We start with a 72-residue helical minibinder and its target, an HTH hxlR-type domain-containing protein from Hymenobacter.

Here is the target: MQQPYPRPTSAQECTGAMRSVRDALDLLGGKWKLPIIVGLIDGPKRFKQLQRDVTGITAKMLSKELKELEVNGLLTRHVEADTAPVAVTYTMAPYGENLFPVIEALRMWGQLHRTHIMHPSVADESESVLQLAPEQPSASEEVKQAG

And here is the starting design: SRYLRITRRLLRRHPDEIDRTTGQLIMAEVSDKDDPDEIRRVVREFLDDDGPEVEEMADEMIEGLREVRREQ

Predicted starting complex, target first:
């Protein structure tokens, strides 16, 4: 069973882990792509619906981001052009669903971090001395996971 | 679709200013509008520009929509 966060034990393993994170950030590291993907979680959306959901994005920027997401296989675009009005609809592609665990992890850490920031009256939760994790986890050790 | 004919004409005439995706998005917003000022606003918004070529494209969109409506 895979450990949740194995620690690299060599320079090669650390470089490999960093490359994998870099690859993810090269696609998702901007300001807009993850919010756009979140906007599609609950079903297909039209362009202006997404623009309203992703506060502050311009039409030009949203169009650019959607094209990049489509090219990378994360969403699909459907055009219904035989009616007035013409309709353009964006839908999460099956490959894009692989991002749900990533989005959930970011949400969970973001919630934790917000709680940390918003409780300044308990700034010293561990008596001014916080202990870091004392040592790297062993690869043979299993950790019970909280749901 | 007769609306996509308008888009294809814009792409042919203005290949450095607009691509297929943007043209279809603009058409989705304006295909049911009559007011030239609304159509210009949408074109400017999607292209993030109000220069002379963008205004020419808006004129072409307006006339194209009038042509499609006359065919109905």
């Amino acid at each position: 069973m895979q450990q949740p966060y194995p620690r690299p034990t060599s320079a090669q393993e650390c470089t490999g882990a960093m490359r994998s994170v870099r690859d993810a950030l090269d696609l998702l590291g901007g300001k807009w792509k993850l919010p756009i993907i979140v906007g599609l979680i609950d079903g297909p959306k039209r362009f202006k619906q997404l623009q309203r959901d992703v506060t502050g994005i311009t039409a030009k920027m949203l169009s650019k981001e959607l094209k990049e997401l489509e090219v990378n296989g994360l969403l699909t675009r459907h055009v219904e052009a035989d009616t007035a009005p013409v309709a353009v609809t964006y839908t999460m592609a099956p490959y894009g669903e692989n991002l749900f665990p990533v989005i959930e992890a970011l949400r969970m850490w973001g919630q934790l971090h917000r709680t940390h920031i918003m409780h300044p009256s308990v700034a010293d939760e561990s008596e001014s001395v916080l202990q870091l994790a004392p040592e790297q986890p062993s690869a043979s050790e299993e950790v019970k996971q909280a749901g | 679709s007769r609306y996509l004919r308008i888009t294809r004409r814009l792409l042919r005439r203005h290949p450095d200013e607009i691509d297929r995706t943007t043209g279809q998005l603009i058409m989705a917003e304006v295909s049911d509008k009559d007011d030239p000022d609304e159509i210009r606003r949408v074109v400017r918004e999607f292209l993030d520009d109000d220069g002379p070529e963008v205004e020419e494209m808006a004129d072409e969109m307006i006339e194209g929509l009038r042509e499609v409506r006359r065919e109905q």

Every structure and every change in binding we discuss comes from computation, with nothing measured at the bench.

The binder's second helix runs through the middle of the interface. Its T21 and Q24 hydrogen-bond to the target's R77, and its L25 sits against the target's F47, V88 and Y90. Further along, binder residues M27, A28, S31 and D32 meet a target loop spanning A81 to V86, as do S1, Y3 and L4 from the binder's N-terminus. Binder F46 rests on the target's F47 and A59, while binder D19 and E45 form salt bridges with the target's K67 and K48, respectively.

This is our first working design. Each candidate is built on the working design and replaces it only by doing better.

## Candidate 1: Y3L and D19Y

We begin with Y3L and D19Y together, and computed binding drops sharply. In the working design, Y3 lies against the target's A84 and V86, and D19 pairs with the target's K67. The candidate has no reliable placement, so we cannot read its new contacts. Losing the ring or the charge could be responsible, but we cannot separate the two.

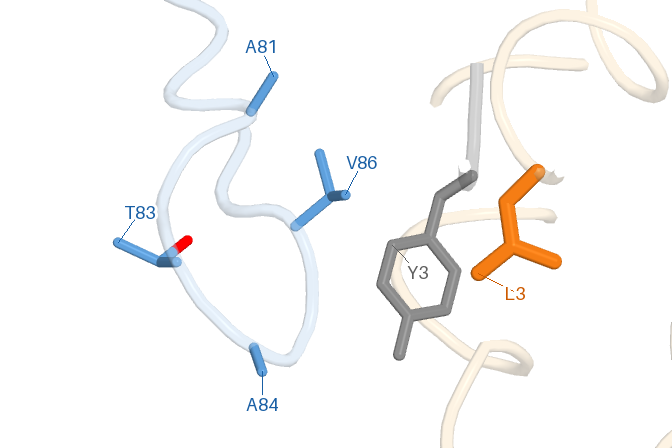
Binder substitution Y3L beside target residues A81, T83, A84 and V86, with the old side chain in gray, the new one in orange and the target's residues in blue. The close-ups each come from a single predicted structure, whose polar contacts are dashed; the text counts only contacts that most of the models share.

## Candidate 2: R20L

R20L, on its own, is predicted to be very harmful. The original arginine, in helix 2, only grazes the target's R77, yet with leucine there the binder cannot be placed with confidence. So faint a contact does not explain so large a loss.

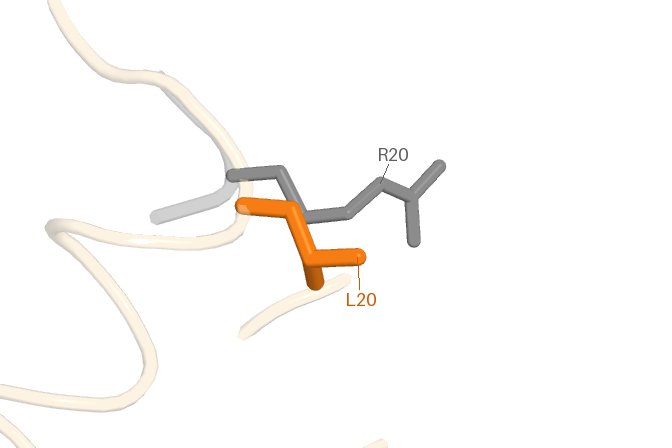
Binder substitution R20L, with no target residue near enough to draw.

## Candidate 3: Y3F, S31V and F46A

Combining Y3F, S31V and F46A gives a large predicted loss. Position 3, next to the target's A84 and V86, gives up its hydroxyl. So does position 31, where serine hydrogen-bonds to the backbone of the target's V86. Position 46 loses the ring that covers the target's F47 and A59. Any of these could matter, and no dependable arrangement emerges to help us choose.

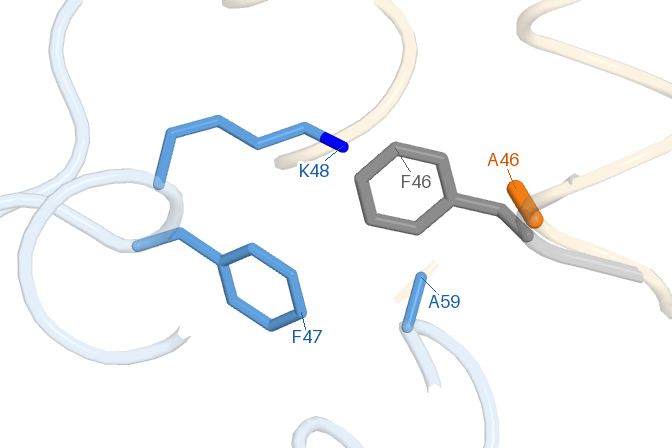
Binder substitution F46A near target residues F47, K48 and A59, with the candidate laid onto the working design's pose.

## Candidate 4: S31M

With S31M, the candidate underperforms badly in silico. Methionine touches the target's A84, P85 and V86, but serine's hydrogen bond to the V86 backbone is gone. Nearby, binder S1 lets go of the target's A81, and binder Y3 of the target's A84. The likely reading is that a small polar residue suits this loop, whereas a long one unsettles its neighbours.

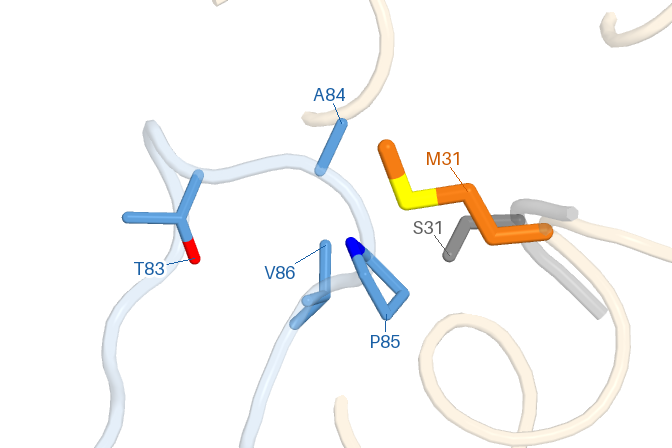
Binder substitution S31M beside target residues T83, A84, P85 and V86.

## Candidate 5: Q24K

Next is Q24K, and computed binding goes down steeply. Glutamine hydrogen-bonds to the target's R77 and leans on both R77 and V79. With lysine, we get no trustworthy complex to inspect. A lysine side chain cannot accept a hydrogen bond and brings positive charge toward that arginine, so repulsion is a reasonable inference.

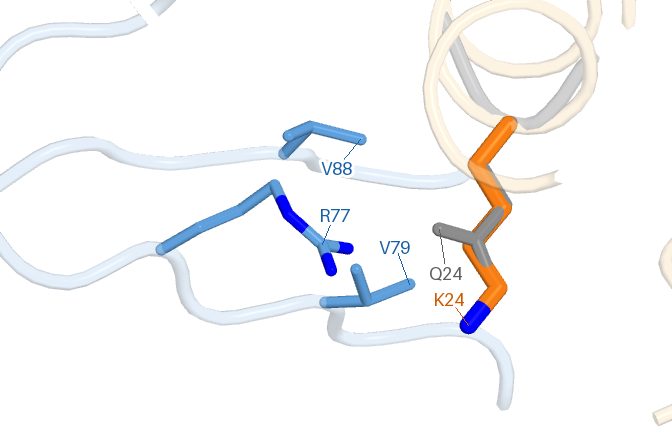
Binder substitution Q24K beside target residues R77, V79 and V88.

## Candidate 6: L25I, A28L and E45D

L25I, A28L and E45D together are predicted to do serious harm. Beforehand, L25 fits against the target's F47, V88 and Y90, A28 against its V86, and E45 reaches its K48 and A59. Afterward, the binder's position is uncertain. Each substitution keeps its chemical class while changing branching, bulk or reach, which suggests that shape matters at one or more of these sites.

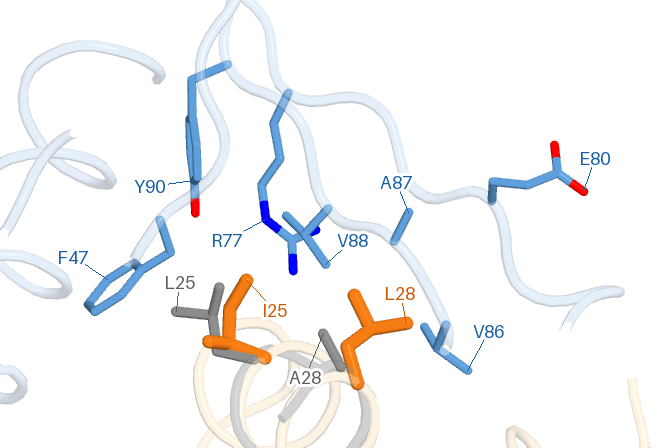
Binder substitutions L25I and A28L, overlaid on the working design's pose, among target residues including F47, V86, V88 and Y90.

## Candidate 7: S1R and T21F

Pairing S1R with T21F brings a predicted loss. Position 1 trades its hold on the target's A81 for a backbone hydrogen bond to the target's D82. Phenylalanine at 21 touches the target's K67 and R77, but lacks the backbone hydrogen bond that threonine makes to R77. Binder S31 also picks up the target's P85. The new contacts apparently do not repay the old, though neither substitution can be singled out.

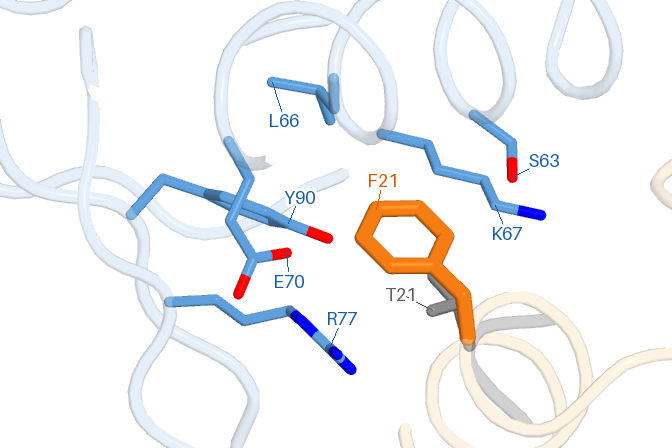
Binder substitution T21F among target residues including S63, K67, R77 and Y90.

## Candidate 8: T21W and T22Y

Now take T21W with T22Y: this candidate underperforms by a wide margin in silico. Tryptophan keeps the backbone hydrogen bond to the target's R77 and spreads over its S63, L66, K67 and Y90. Where T22 only brushes the target's S63, tyrosine lies against its A59, K60 and S63 and hydrogen-bonds to the K60 backbone. But binder E45 loses the target's A59, and binder D48 loses its K60. Perhaps the large rings crowd that side of the binder away. More contact need not mean better predicted binding.

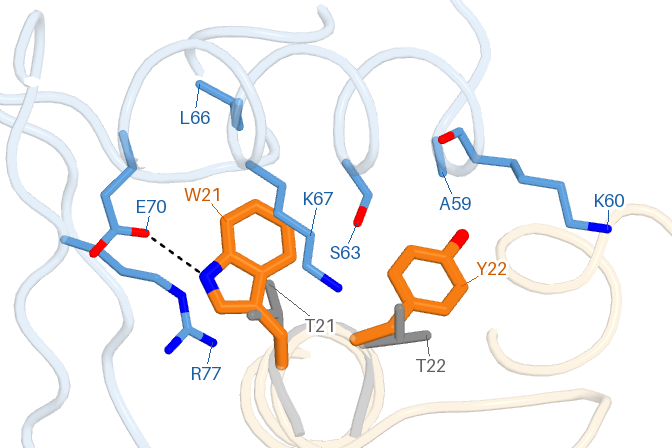
Binder substitutions T21W and T22Y among target residues including A59, K60, S63, K67 and R77.

## Candidate 9: M27V, E29K and F46V

When M27V, E29K and F46V go in together, computed binding falls a long way. The original residues touch the target at V86, at K48, and at F47 and A59, respectively, and the candidate finds no convincing pose. The valines may be too short, or the new lysine may repel the target's K48, but nothing here tells those ideas apart.

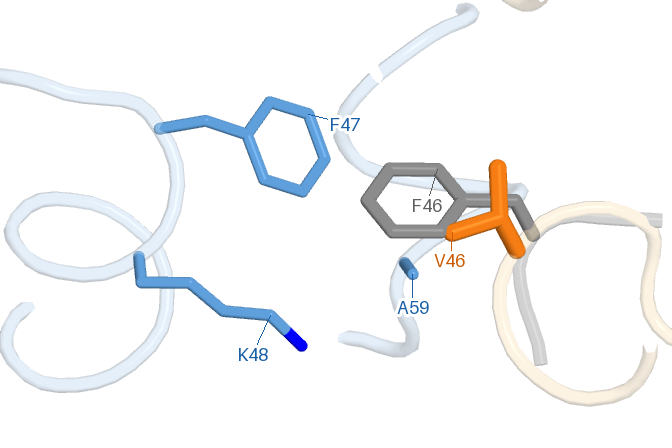
Binder substitution F46V near target residues F47, K48 and A59, with the candidate superimposed on the working design's pose.

## Candidate 10: R20E

R20E, on its own, is predicted to be helpful. Arginine just skims the target's R77, and glutamate makes no lasting target contact, although binder S31 now settles against the target's V86. A negative charge plausibly suits a surface carrying the target's R77 and K67. Simply removing the positive charge seems insufficient, since leucine here fares so poorly. R20E enters the working design.

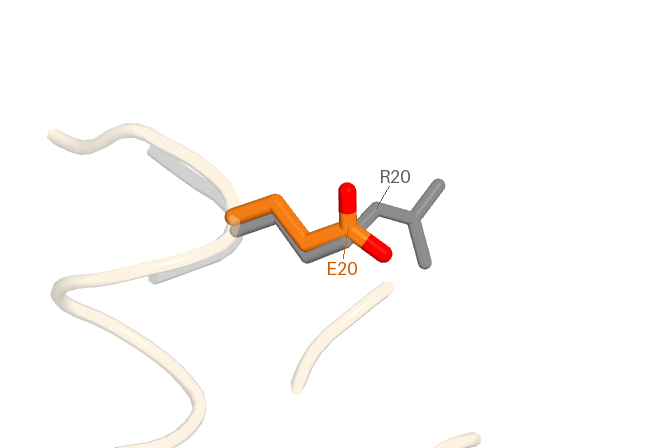
Binder substitution R20E, with no target residue close enough to show.

## Candidate 11: D48L

With D48L, computed binding goes down. Both aspartate and leucine touch the target's K60 from this binder loop, but binder S31 loses its newly gained packing against the target's V86. An acid is probably a better neighbour for lysine than a hydrocarbon is, even without a salt bridge. We keep D48.

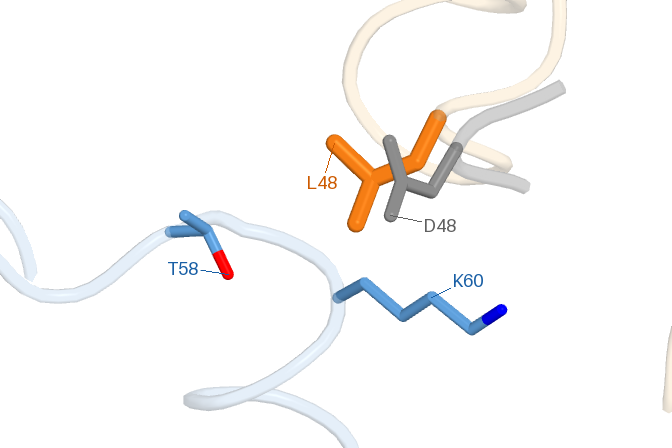
Binder substitution D48L beside target residues T58 and K60.

## Candidate 12: S31P and E45H

S31P plus E45H produces a heavy predicted loss. At stake are S31's hydrogen bond to the target's V86 and E45's salt bridge with the target's K48, and the new complex is too uncertain to read. Proline has no hydroxyl and can distort a helix, while histidine lacks the negative charge, so either could contribute.

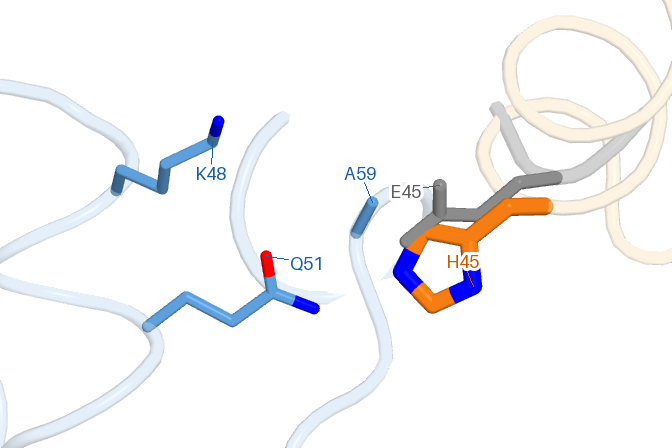
Binder substitution E45H beside target residues K48, Q51 and A59.

## Candidate 13: L4V

The L4V candidate underperforms in silico. Leucine reaches from helix 1 to the target's A81, whereas valine, one carbon smaller, has no consistent target contact. Binder S1 also loses its hydrogen bond to the backbone of that alanine. Leucine's reach seems to help seat the binder's N-terminus, and L4 stays.

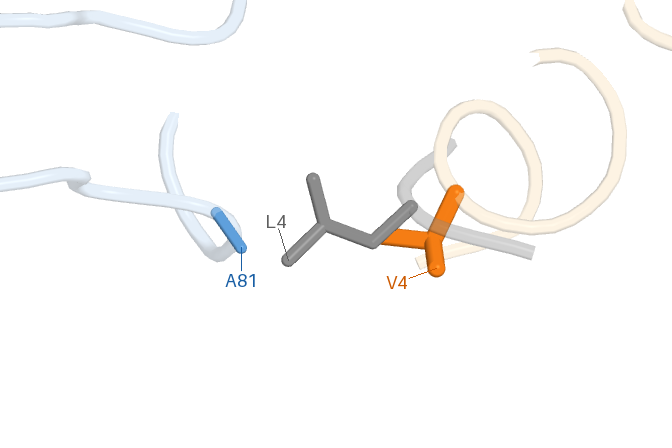
Binder substitution L4V beside target residue A81.

## Candidate 14: D19E and V68L

Putting D19E together with V68L yields a predicted gain. Glutamate retains the salt bridge with the target's K67 and also lies against that lysine, and binder Y3 adds a contact with the target's T83. Position 68, in helix 4, has no regular contact with the target before or after. The longer acid may help, or leucine may act through the binder's own fold; we cannot say which. Both are carried forward.

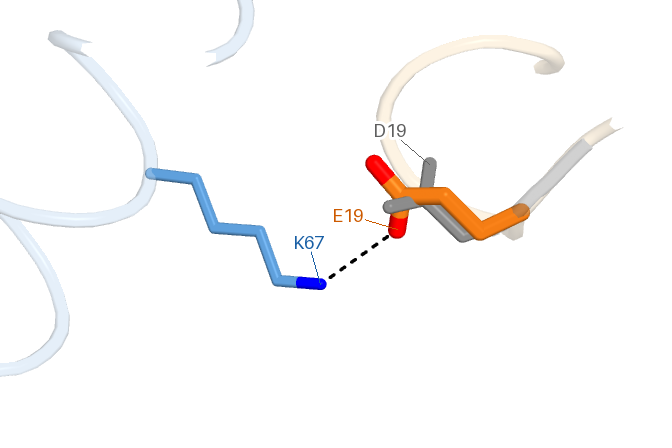
Binder substitution D19E beside target residue K67.

## Candidate 15: E55V

E55V sends computed binding far down. Neither glutamate nor valine at this helix 4 position holds any contact with the target, so the interface offers no explanation. Valine is a poorer helix former and removes a charge, which might disturb the binder itself, but that is conjecture.

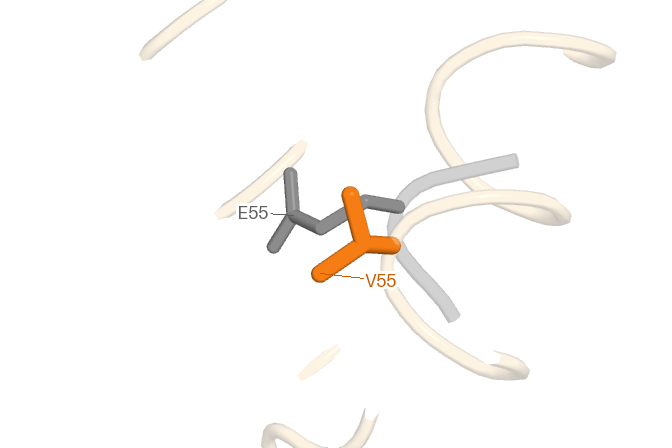
Binder substitution E55V, with no target residue within drawing range.

## Candidate 16: Q24L

Q24L is predicted to be harmful. Glutamine's hydrogen bond to the target's R77 gives way to a leucine contact with the target's V79, while binder T21 gains a contact with the target's K67. In this background, the added packing seems not to make up for the polar interaction. The working design is unchanged.

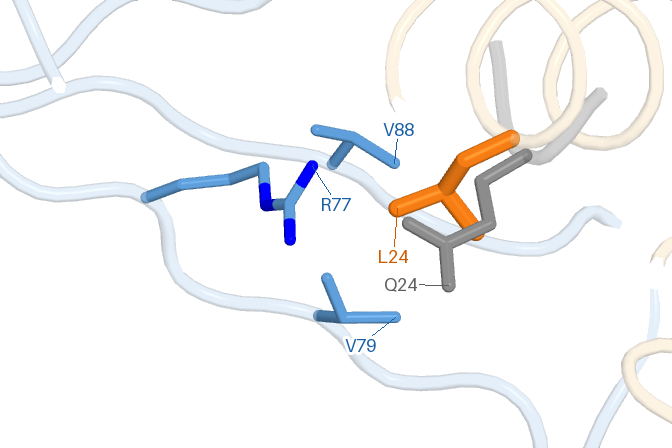
Binder substitution Q24L beside target residues R77, V79 and V88.

## Candidate 17: E19D, Q24L and V43F

With E19D, Q24L and V43F, the candidate outperforms the working design in silico. Aspartate at 19 keeps the salt bridge with the target's K67 but drops the extra packing. Leucine at 24 gives up the hydrogen bond and only lightly meets the target's R77, V79 and V88. Position 43, in helix 3, has no persistent target contact either way. Elsewhere, binder E20 now forms a salt bridge with the target's R77, binder T21 reaches the target's K67, and binder L25 leaves the target's Y90.

Notice that Q24L alone is a predicted loss. One possibility is that E20 takes over as the arginine's partner, making glutamine dispensable. The credit belongs to the combination, and all three substitutions go forward.

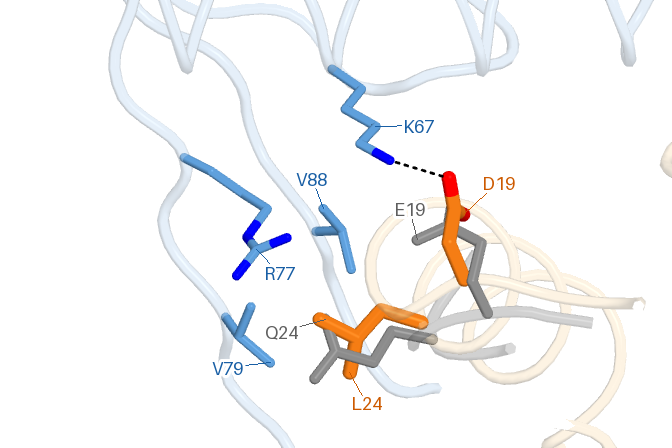
Binder substitutions Q24L and E19D beside target residues K67, R77, V79 and V88.

## Candidate 18: M27Y

M27Y results in a large predicted loss. Tyrosine touches the target's V86 as methionine does, and binder L24 gains packing with the target's V79 and V88. However, binder S1 comes off the target's A81 entirely, and binder Y3 loses the target's T83. As with S31M, a bulkier residue near this loop may displace the binder's N-terminus. We keep M27.

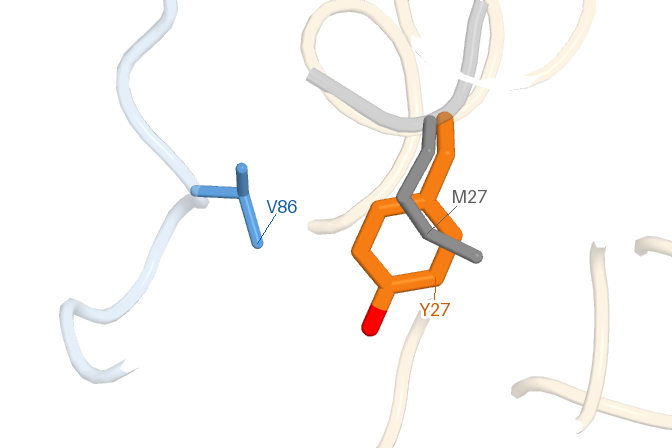
Binder substitution M27Y beside target residue V86.

## What the predictions favor

The best design overall is candidate 17, with predicted binding far better than the start's. It carries R20E, Q24L, V43F and V68L, and position 19 is back to aspartate.

Here is its sequence: SRYLRITRRLLRRHPDEIDETTGLLIMAEVSDKDDPDEIRRVFREFLDDDGPEVEEMADEMIEGLRELRREQ

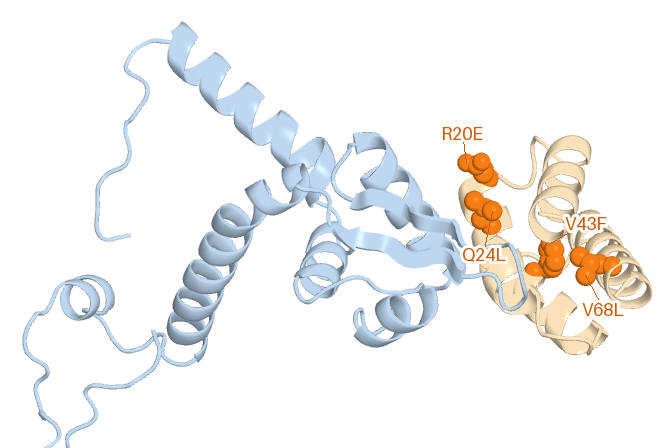
The whole final complex, with the target in pale blue, the binder in pale orange and the side chains that differ from the start as orange spheres.

So what does this target want from a binder? First, the predictions favor acids facing its basic residues. In the confidently modelled final interface, binder D19 pairs with the target's K67 and E20 with its R77, while binder E29 and D48 lie against its K48 and K60. Binder T21 adds packing on the target's K67, and T22 a hydrogen bond to its S63.

Second, the favored designs keep a hydrophobic centre: binder L25 against the target's F47 and V88, F46 against its F47 and A59, and M27 and the small A28 against its V86. Binder positions 25, 28 and 46 change only in groups, so their individual needs are less certain.

Third, the predictions favor an undisturbed grip on the target's A81 to V86 loop, with binder serines at 1 and 31 bonding to its backbone and binder Y3 and L4 packed alongside.

They argue against extra bulk at binder positions 27 and 31, the aromatic pair at 21 and 22, a shorter side chain at 4, lysine at 24, and the hydrophobic replacements tried at 20, 48 and 55. Leucine at 24 is favored only in combination, so judge that position together with the rest of the binder.